# Nanobody binding to a DUF4440 domain-containing protein

An arginine projects from a helix of the target, a DUF4440 domain-containing protein from Burkholderiaceae, beside a glutamate and a patch of small nonpolar side chains. The binder facing it is a nanobody (VHH) of 113 residues. All structures and binding outcomes here come from a prediction model, and none is measured in an assay.

Target sequence: MQEDFQQAVEAIERVRCEATLGDDWTTLAQIFSNELAFVHSTGYVHDKIGYLDFLRTRVKTLRISRPASPTCKIMRGGVLVFGPIDQQMERRADAGIVNVSGWTTQLWTRNDNAWKLIHQQSTRRSE

Starting nanobody: DVQLQASGGGSVQAGGSLRLSCVASQNISNMIVVGWYRQVPGSQRERVALIINQKTVYAGSVEGRFTISRDNAKNSIYLQMNNLKPEDSAVYYCRAENSKAYWGQGTQVTVSS

The predicted pose of the binder on its target:
């Protein structure tokens, strides 16, 4: 049912945020599609391996939260998720603090009864 | 609303085994995420094992020693813990999630050397 799809994606998105905060690379790898495109608010684009390496080697996430519940649109082939996100990260090289207030647009697909994040697009909110 | 009741904790010598159980108050077949977390005083709760998207993931420190399983017919989630080490001592919490996350009350595992 459509509500079941929305509930599943919302649950996995909560786990994605928790896993990012906790450096849980193995759980993130299960959530990400092998076809992931992750577009950062800075304009950099990573695939699945590149984004996991970025999280492992370049930044430590200190805070990640959604200040409002995202909206979900159920479509043939997937679920679109849109909403605000706040992140604080520490650069691993120099301990510099980065704060990002952004919008995310995510596309989730279902393959073999598994929901995978296939695309995340981030845009910085006006500060 | 789903209630989770964790059990099976206790004291065991290093090298021993324990089996944790978590019984849900209603059917859990629609739970997309189920798992076990643990917490020692003064630390954040950490993931031990999850079934997410019908795949299992384990913390590196327990891989090969612990096995998560679920039995939807019994509304239950299990953690088989073998070759226990003193560093496995913690309160273990089960989790199940669909529309929101539900947590068990915790069960203490104490491993003595």
């Amino acid at each position: 049912m459509q509500e079941d799809f929305q509930q599943a994606v919302e649950a996995i998105e909560r786990v994605r945020c928790e896993a990012t905060l906790g450096d849980d690379w193995t759980t993130l790898a299960q959530i990400f599609s092998n076809e992931l495109a992750f577009v950062h608010s800075t304009g950099y684009v990573h695939d699945k391996i590149g984004y996991l390496d970025f999280l492992r080697t370049r930044v430590k996430t200190l805070r990640i939260s959604r200040p409002a519940s995202p909206t979900c649109k159920i479509m043939r082939g997937g679920v679109l998720v849109f909403g605000p996100i706040d992140q604080q990260m520490e650069r691993r090289a120099d301990a510099g603090i980065v704060n990002v207030s952004g919008w995310t647009t995510q596309l989730w697909t279902r393959n073999d009864n598994a929901w995978k994040l296939i695309h995340q697009q981030s845009t910085r909110r006006s500060e | 609303d789903v209630q989770l009741q964790a059990s099976g904790g206790g004291s065991v010598q290093a090298g021993g085994s324990l089996r944790l159980s978590c019984v849900a108050s209603q059917n859990i077949s629609n739970m997309i995420v189920v798992g076990w977390y643990r917490q020692v005083p003064g630390s954040q709760r950490e993931r031990v094992a999850l079934i997410i998207n019908q795949k299992t993931v384990y913390a590196g420190s327990v891989e090969g020693r612990f096995t998560i399983s679920r039995d939807n017919a019994k509304n239950s989630i299990y953690l088989q813990m073998n070759n226990l080490k003193p560093e496995d001592s913690a309160v273990y919490y089960c989790r199940a999630e669909n529309s929101k996350a539900y947590w068990g009350q915790g069960t203490q595992v104490t491993v003595s050397s």

Numbering runs sequentially along each chain rather than by an antibody scheme. Target residues are labelled as such, and all others belong to the nanobody. Each mutant is made from, and compared with, the best design so far, called the template.

At the start, CDR1 residues I32 and V33 cover target A8, I12 and V15. In CDR3, R95 and E97 form salt bridges with target E18 and R14, respectively. CDR2 spans the helix bearing target T26, Q30 and I31 and the strand bearing target W115. Framework residue R47 pairs with target D24 and hydrogen-bonds to target T27.

## CDR2 and the target strand

For the N53L+Q54E mutant, the predicted strength of binding shrinks sharply. In the template, N53 lies against target A114 and W115 and hydrogen-bonds to the backbone of the latter, while Q54 only grazes target D112 and N113. The model cannot place the mutant with confidence. Leucine cannot make the side-chain hydrogen bonds of asparagine, and glutamate brings a negative charge near target D112, so either mutation could be responsible.

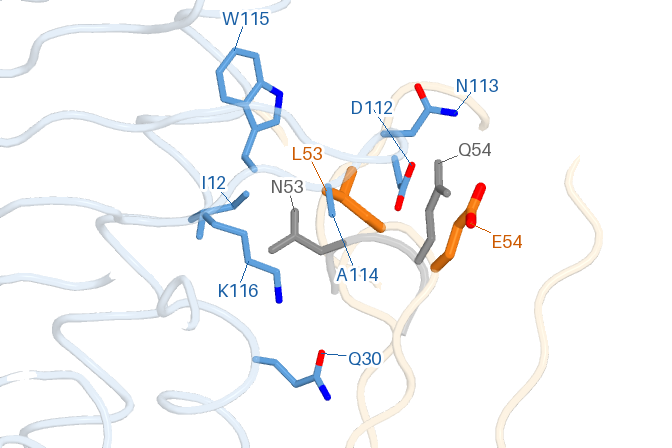
N53L+Q54E laid onto the template's pose near target D112, N113, A114 and W115, with old side chains gray, new ones orange and target residues blue. Throughout, dashed lines are the polar contacts of just the one model drawn; the text goes by what most predictions agree on, which may be fewer bonds.

Set against the template, Q54N+S99D is predicted to bind tighter. N54 remains at the margin, brushing target N113. In CDR3, D99 keeps the backbone hydrogen bond that S99 makes to target R14 but gives up the packing against target Q7. A negative charge near the arginine may help, although no new salt bridge appears and neither mutation is tested alone. Both enter the template.

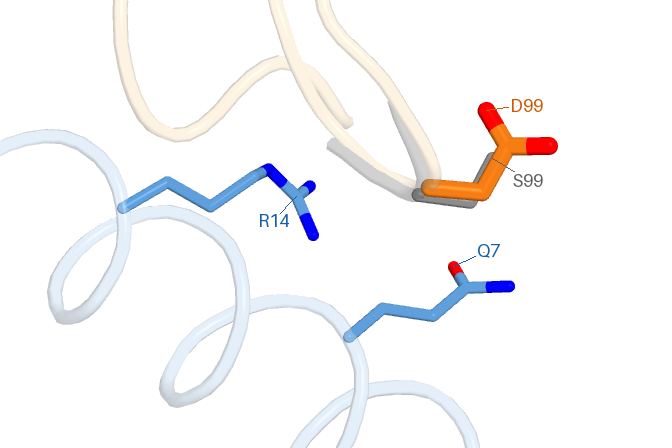
S99D with target Q7 and R14.

Given T56P, the model expects improved binding. Neither threonine nor proline at this CDR2 position holds a steady contact with the target, but other contacts shift. V33 gains packing with target A11, R47 with target D24 and E97 with target R14. Meanwhile, I52 draws away from target V15 and I31, and K55 from target Q30. Proline restricts the backbone, so it may act by shaping the loop. T56P is carried forward.

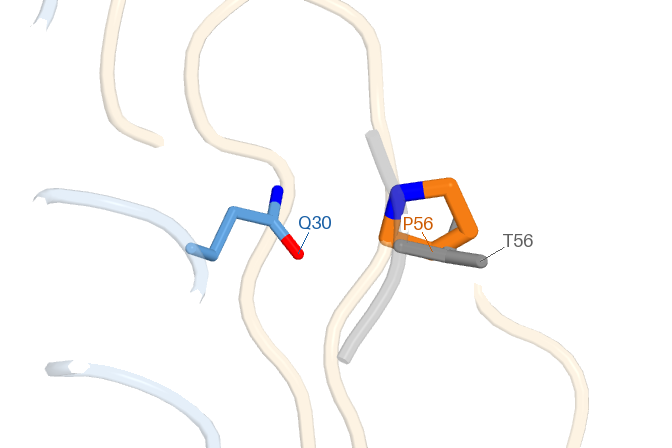
T56P with target Q30.

## CDR1 and CDR3 along the arginine helix

The I32F+D99F mutant underperforms the template in the prediction. I32 sits on target A8 and I12, whereas F32 leaves target I12 and lies over target D4, Q7 and A8, a more polar stretch. F99 packs against target Q7 and makes a backbone hydrogen bond to target R14, both residues that D99 only skims in this template. R47 loses a hydrogen bond to target T26. The new contacts apparently do not repay the lost nonpolar fit or the lost charge, and the template stands.

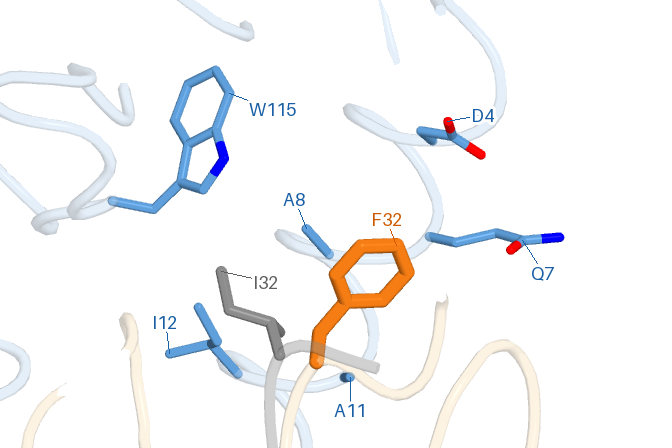
I32F with target D4, Q7, A8 and I12.

With R95K, computed binding strength drops steeply. Lysine still forms the salt bridge to target E18, and Y37 gains a hydrogen bond and packing with that same glutamate. However, V33 loses target A11, I52 loses target I12, and R47 loses its bond to target T26. Positive charge alone is therefore not enough. The longer reach and broad guanidinium group of arginine probably hold the nanobody in a position that suits the neighboring contacts, so R95 stays.

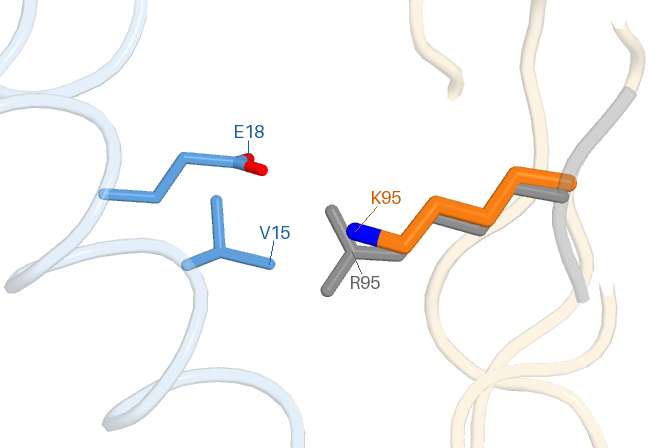
R95K with target V15 and E18.

Compared with the template, I32Y+K55Y is predicted to bind much more weakly. Like phenylalanine, Y32 trades target I12 for target D4 and Q7 while keeping target A8. Y55 packs against target Q30 and A114, where K55 makes only a glancing contact with the glutamine. The R47 bond to target T26 is again absent. Both aromatics at position 32 come with a second mutation, but their shared shift suggests that a ring fits this spot less well than isoleucine.

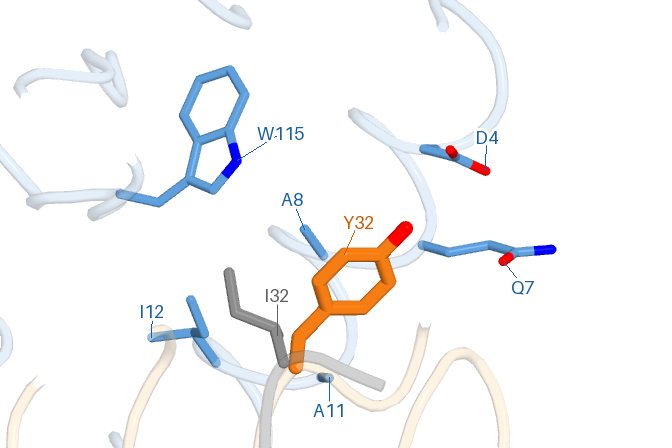
I32Y with target D4, Q7, A8 and I12.

For N30G+E97L, the model expects diminished binding. N30 in CDR1 scarcely reaches target D4, and glycine makes no lasting contact. L97 still rests against target R14 but loses the salt bridge and the packing on target A11. The backbone hydrogen bond from N98 to target R14 also goes, and R95 now sits close to that like-charged arginine. Removing an acid from between positive charges is the likelier cost, though the glycine may contribute.

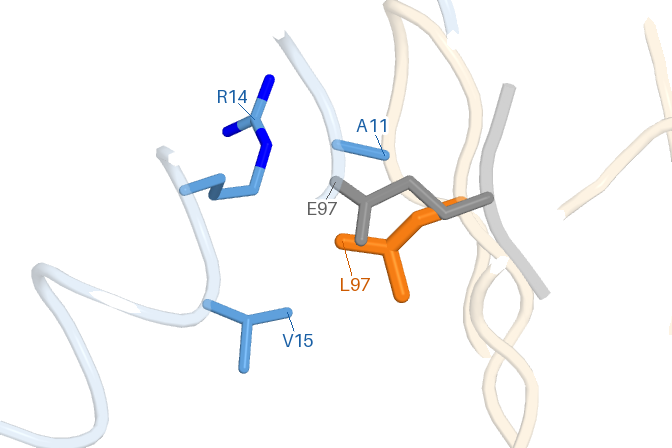
E97L with target A11, R14 and V15.

In the model, E97W+D99T falls far short of the template. Tryptophan covers target A11, R14 and V15 but cannot form a salt bridge. T99 packs against target Q7 and bonds to target R14 through the backbone. Elsewhere, V33 loses target A11 and I52 loses target I12. The pair removes two acids near the arginine, and the bulky ring may also keep the nanobody from settling onto the nonpolar patch.

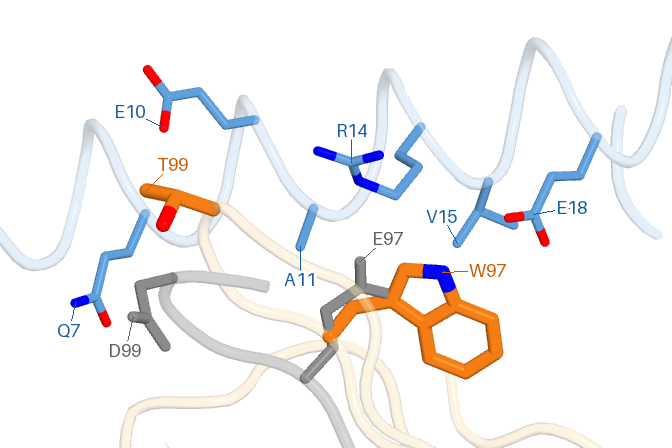
E97W+D99T with target Q7, A11, R14 and V15.

## Contacts across both helices

For the K55E+E97D mutant, predicted binding strength grows substantially. E55 makes a backbone hydrogen bond to target Q30, which K55 hardly reaches, and V57 gains packing against the same residue. D97 keeps the salt bridge to target R14 and the contact with target A11 using a shorter side chain. R95 lies close to target R14, a like-charge pairing that the aspartate may offset. A closer fit on both helices is plausible, but the credit cannot be divided between the mutations. This mutant becomes the template.

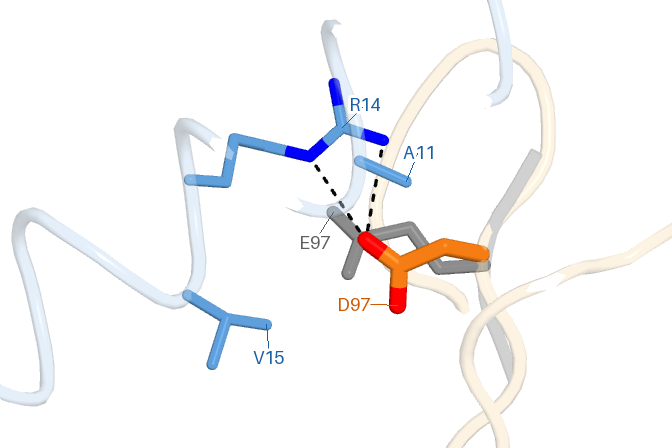
E97D with target A11, R14 and V15.

Next to this template, L50G+V57P is modelled as binding far more weakly. In CDR2, L50 lightly touches target V15 and T27, and glycine loses even that. V57 packs against target T26 and Q30, while proline keeps only a faint contact with the latter. V33 loses target V15, and I52 loses its backbone hydrogen bond to target Q30. A new salt bridge from E55 to target K116 does not make up the difference. Glycine and proline both alter backbone preferences and may distort CDR2.

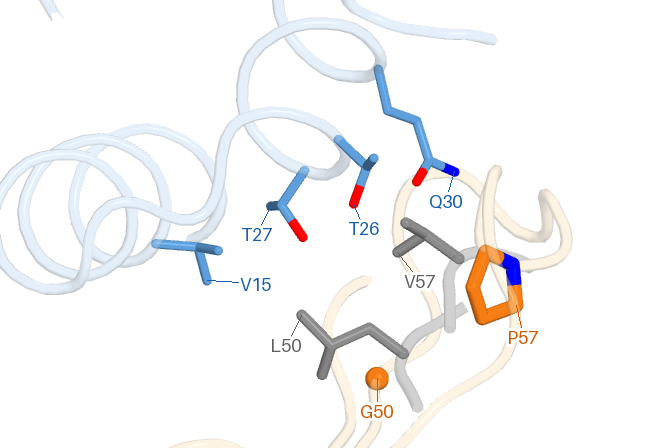
L50G+V57P with target V15, T26, T27 and Q30.

Given V33M+D97F, expected binding is greatly diminished. The mutant has no reliable predicted pose, so only the old contacts offer clues. V33 fits against target A11, I12 and V15, and D97 adjoins it on target A11 while pairing with target R14. Two larger side chains probably crowd this small area, and phenylalanine also removes the charge needed for the salt bridge.

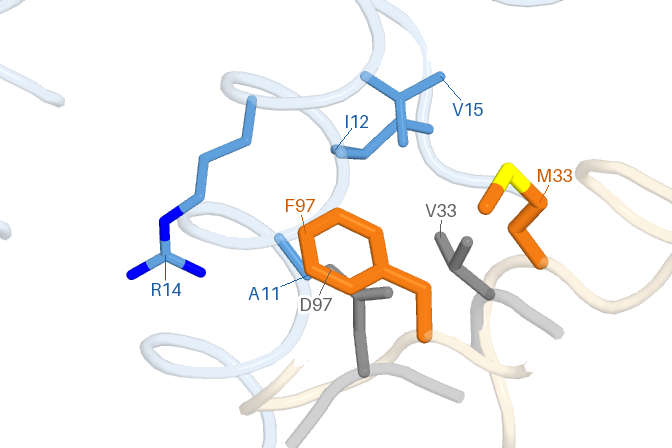
V33M+D97F with target A11, I12, R14 and V15.

The E55Q+K100Y mutant ranks below the template in predicted binding. Q55 lacks the backbone hydrogen bond to target Q30 and only brushes that residue. Position 100 in CDR3 remains at the fringe of target R14 as either lysine or tyrosine. Since the lost bond involves the backbone, the acid at 55 may matter through loop placement or attraction to nearby target K116. An effect of K100Y cannot be excluded.

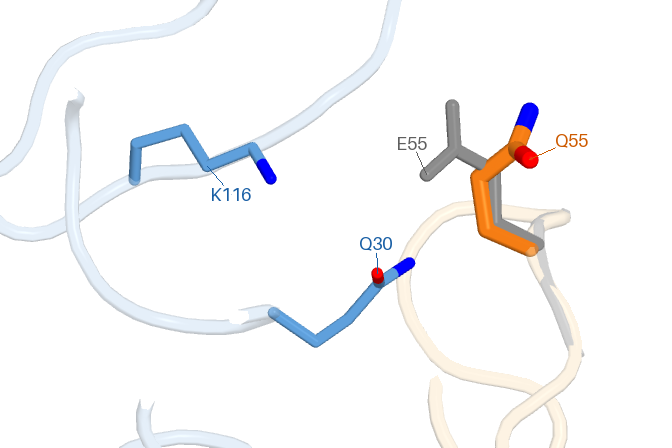
E55Q with target Q30 and K116.

With L50S, the computed strength of binding declines. Serine loses the light contacts that leucine makes with target V15 and T27, while I32 gains target W115 and D99 gains a backbone hydrogen bond to target R14. These small changes explain little. Because the mutation stands alone, it does show that L50 matters more than its contacts imply, perhaps by filling space and supporting neighboring side chains.

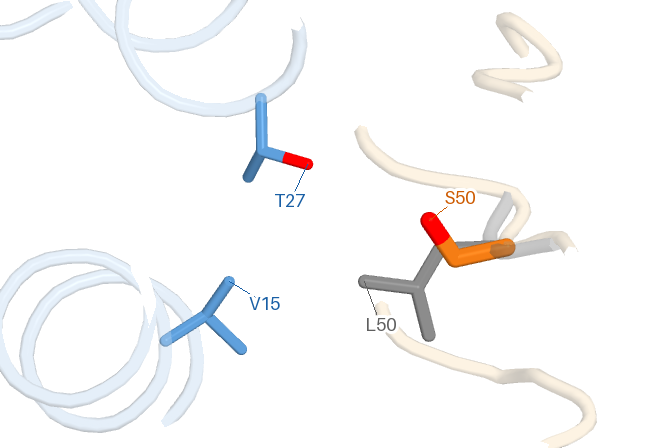
L50S with target V15 and T27.

## CDR3 at target R14

Relative to the template, D97G+N98G is predicted to bind much less tightly. The template holds target R14 through both the D97 salt bridge and a backbone hydrogen bond from N98. With two glycines, the model finds no dependable placement for the nanobody. Glycine can still form backbone bonds, but two in succession probably loosen the loop while also removing its charged anchor.

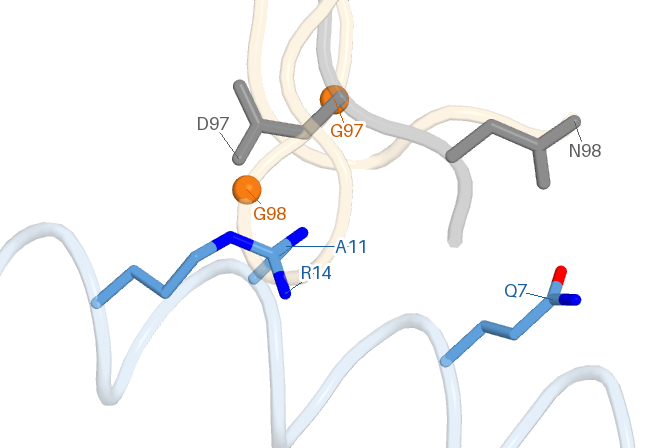
D97G+N98G laid onto the template's pose, with target Q7, A11 and R14.

For D97Y, the model expects reduced binding. Tyrosine spreads over target A11, R14, V15 and E18 and hydrogen-bonds to the glutamate, and R95 no longer crowds target R14. Yet the salt bridge at 97 is gone, as is the N98 backbone bond to target R14, although D99 gains one. This single mutation suggests that a compact acid is worth more here than broad aromatic coverage.

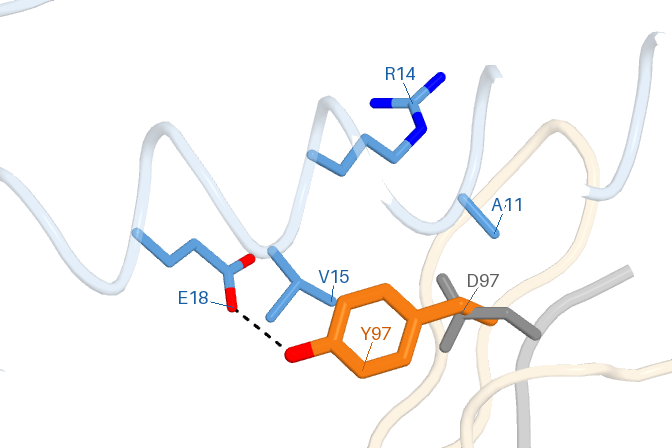
D97Y with target A11, R14, V15 and E18.

The D97G+A101V mutant trails the template in the prediction. Glycine forfeits the salt bridge and most of the contact with target A11, and V33 loses target I12. In return, V101 packs against target R14, which alanine only grazes, and N98 reaches target A11. The decline is milder than for D97G+N98G, so keeping N98 or adding V101 may soften the loss of the aspartate.

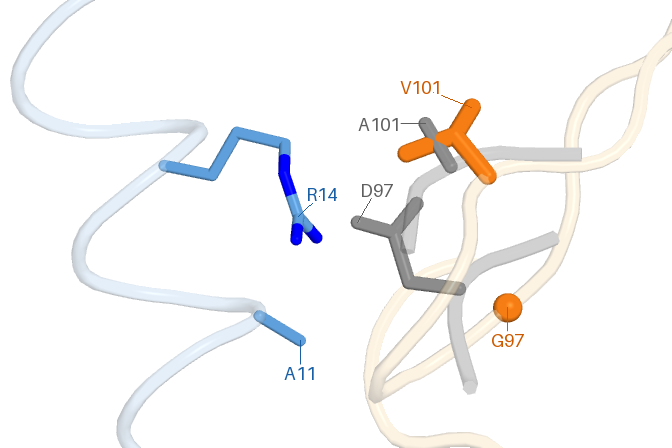
D97G+A101V with target A11 and R14.

## CDR2 side chains between the helices

For the I52F mutant, predicted binding strength falls sharply. I52 packs against target I12 and makes a backbone hydrogen bond to target Q30. The mutant docks in a different pose, with F52 against target L52, D53 and R56. The ring is probably too bulky for the original space, and the alternative site is a poor substitute in the model.

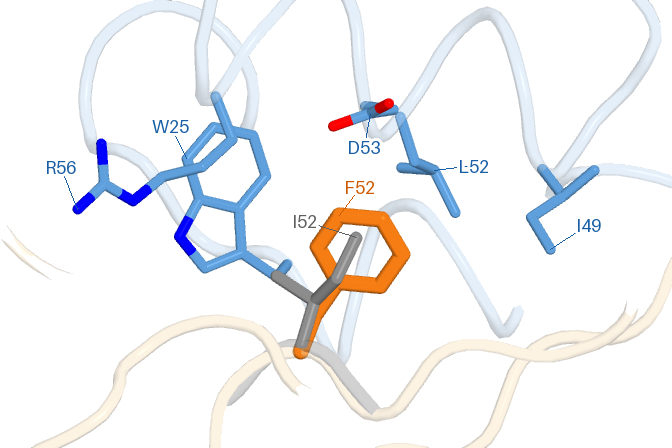
I52F with the template laid onto the new pose, near target W25, I49, L52, D53 and R56.

Against the template, L50I+D97E is predicted to bind far more weakly. I50 skims target V15 and T27 just as leucine does, and E97 retains both the target A11 contact and the target R14 salt bridge. The differences lie elsewhere: V33 loses target A11 and I12, and E55 loses its backbone bond to target Q30, despite new packing by I52, V57 and D99. The longer acid or the altered branching at 50 may shift how the nanobody sits, but the two effects are not separated.

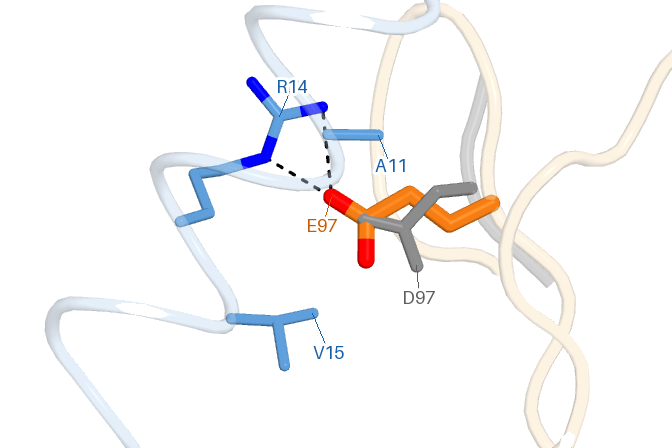
D97E with target A11, R14 and V15.

## What the target favors

The best design overall carries Q54N+K55E+T56P+E97D+S99D. It is predicted to bind far better than the starting nanobody, and its interface is modelled with confidence.

Final nanobody: DVQLQASGGGSVQAGGSLRLSCVASQNISNMIVVGWYRQVPGSQRERVALIINNEPVYAGSVEGRFTISRDNAKNSIYLQMNNLKPEDSAVYYCRADNDKAYWGQGTQVTVSS

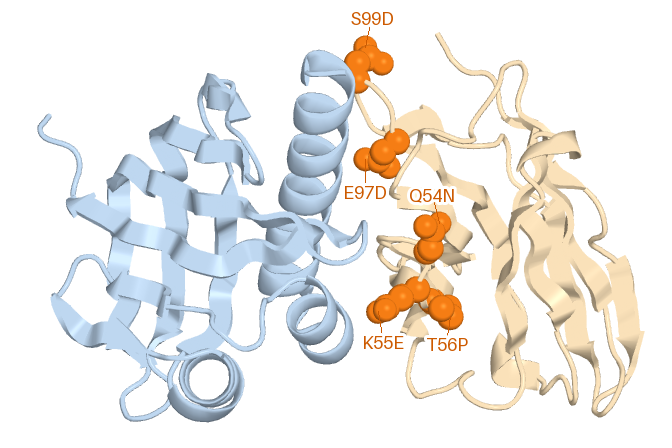
The final complex, with the target pale blue, the nanobody pale orange and the side chains that differ from the start shown as orange spheres.

The predictions favor a matched pair of charges on the arginine helix. Position 95 needs arginine rather than lysine opposite target E18. Position 97 needs an acid opposite target R14, apparently best as aspartate, with the N98 backbone adding a hydrogen bond. Beside them, the compact aliphatic side chains of I32, V33 and I52 cover target A8, A11, I12 and V15, with leucine preferred at 50.

Around this core, the favored design keeps N53 against target W115, E55 and V57 at target Q30, and R47 paired with target D24. Proline at 56 helps without a steady contact of its own. N54 and D99 are favored as a pair.

The predictions argue against aromatic rings at 32, 52 and 97, against removing the acid at 97, and against shrinking L50. Mutants with glycine at 50, 97 or 98 also fare poorly. Extra contacts are a weak guide on this target, since they often come at the expense of the R14 salt bridge or the close fit on the nonpolar patch.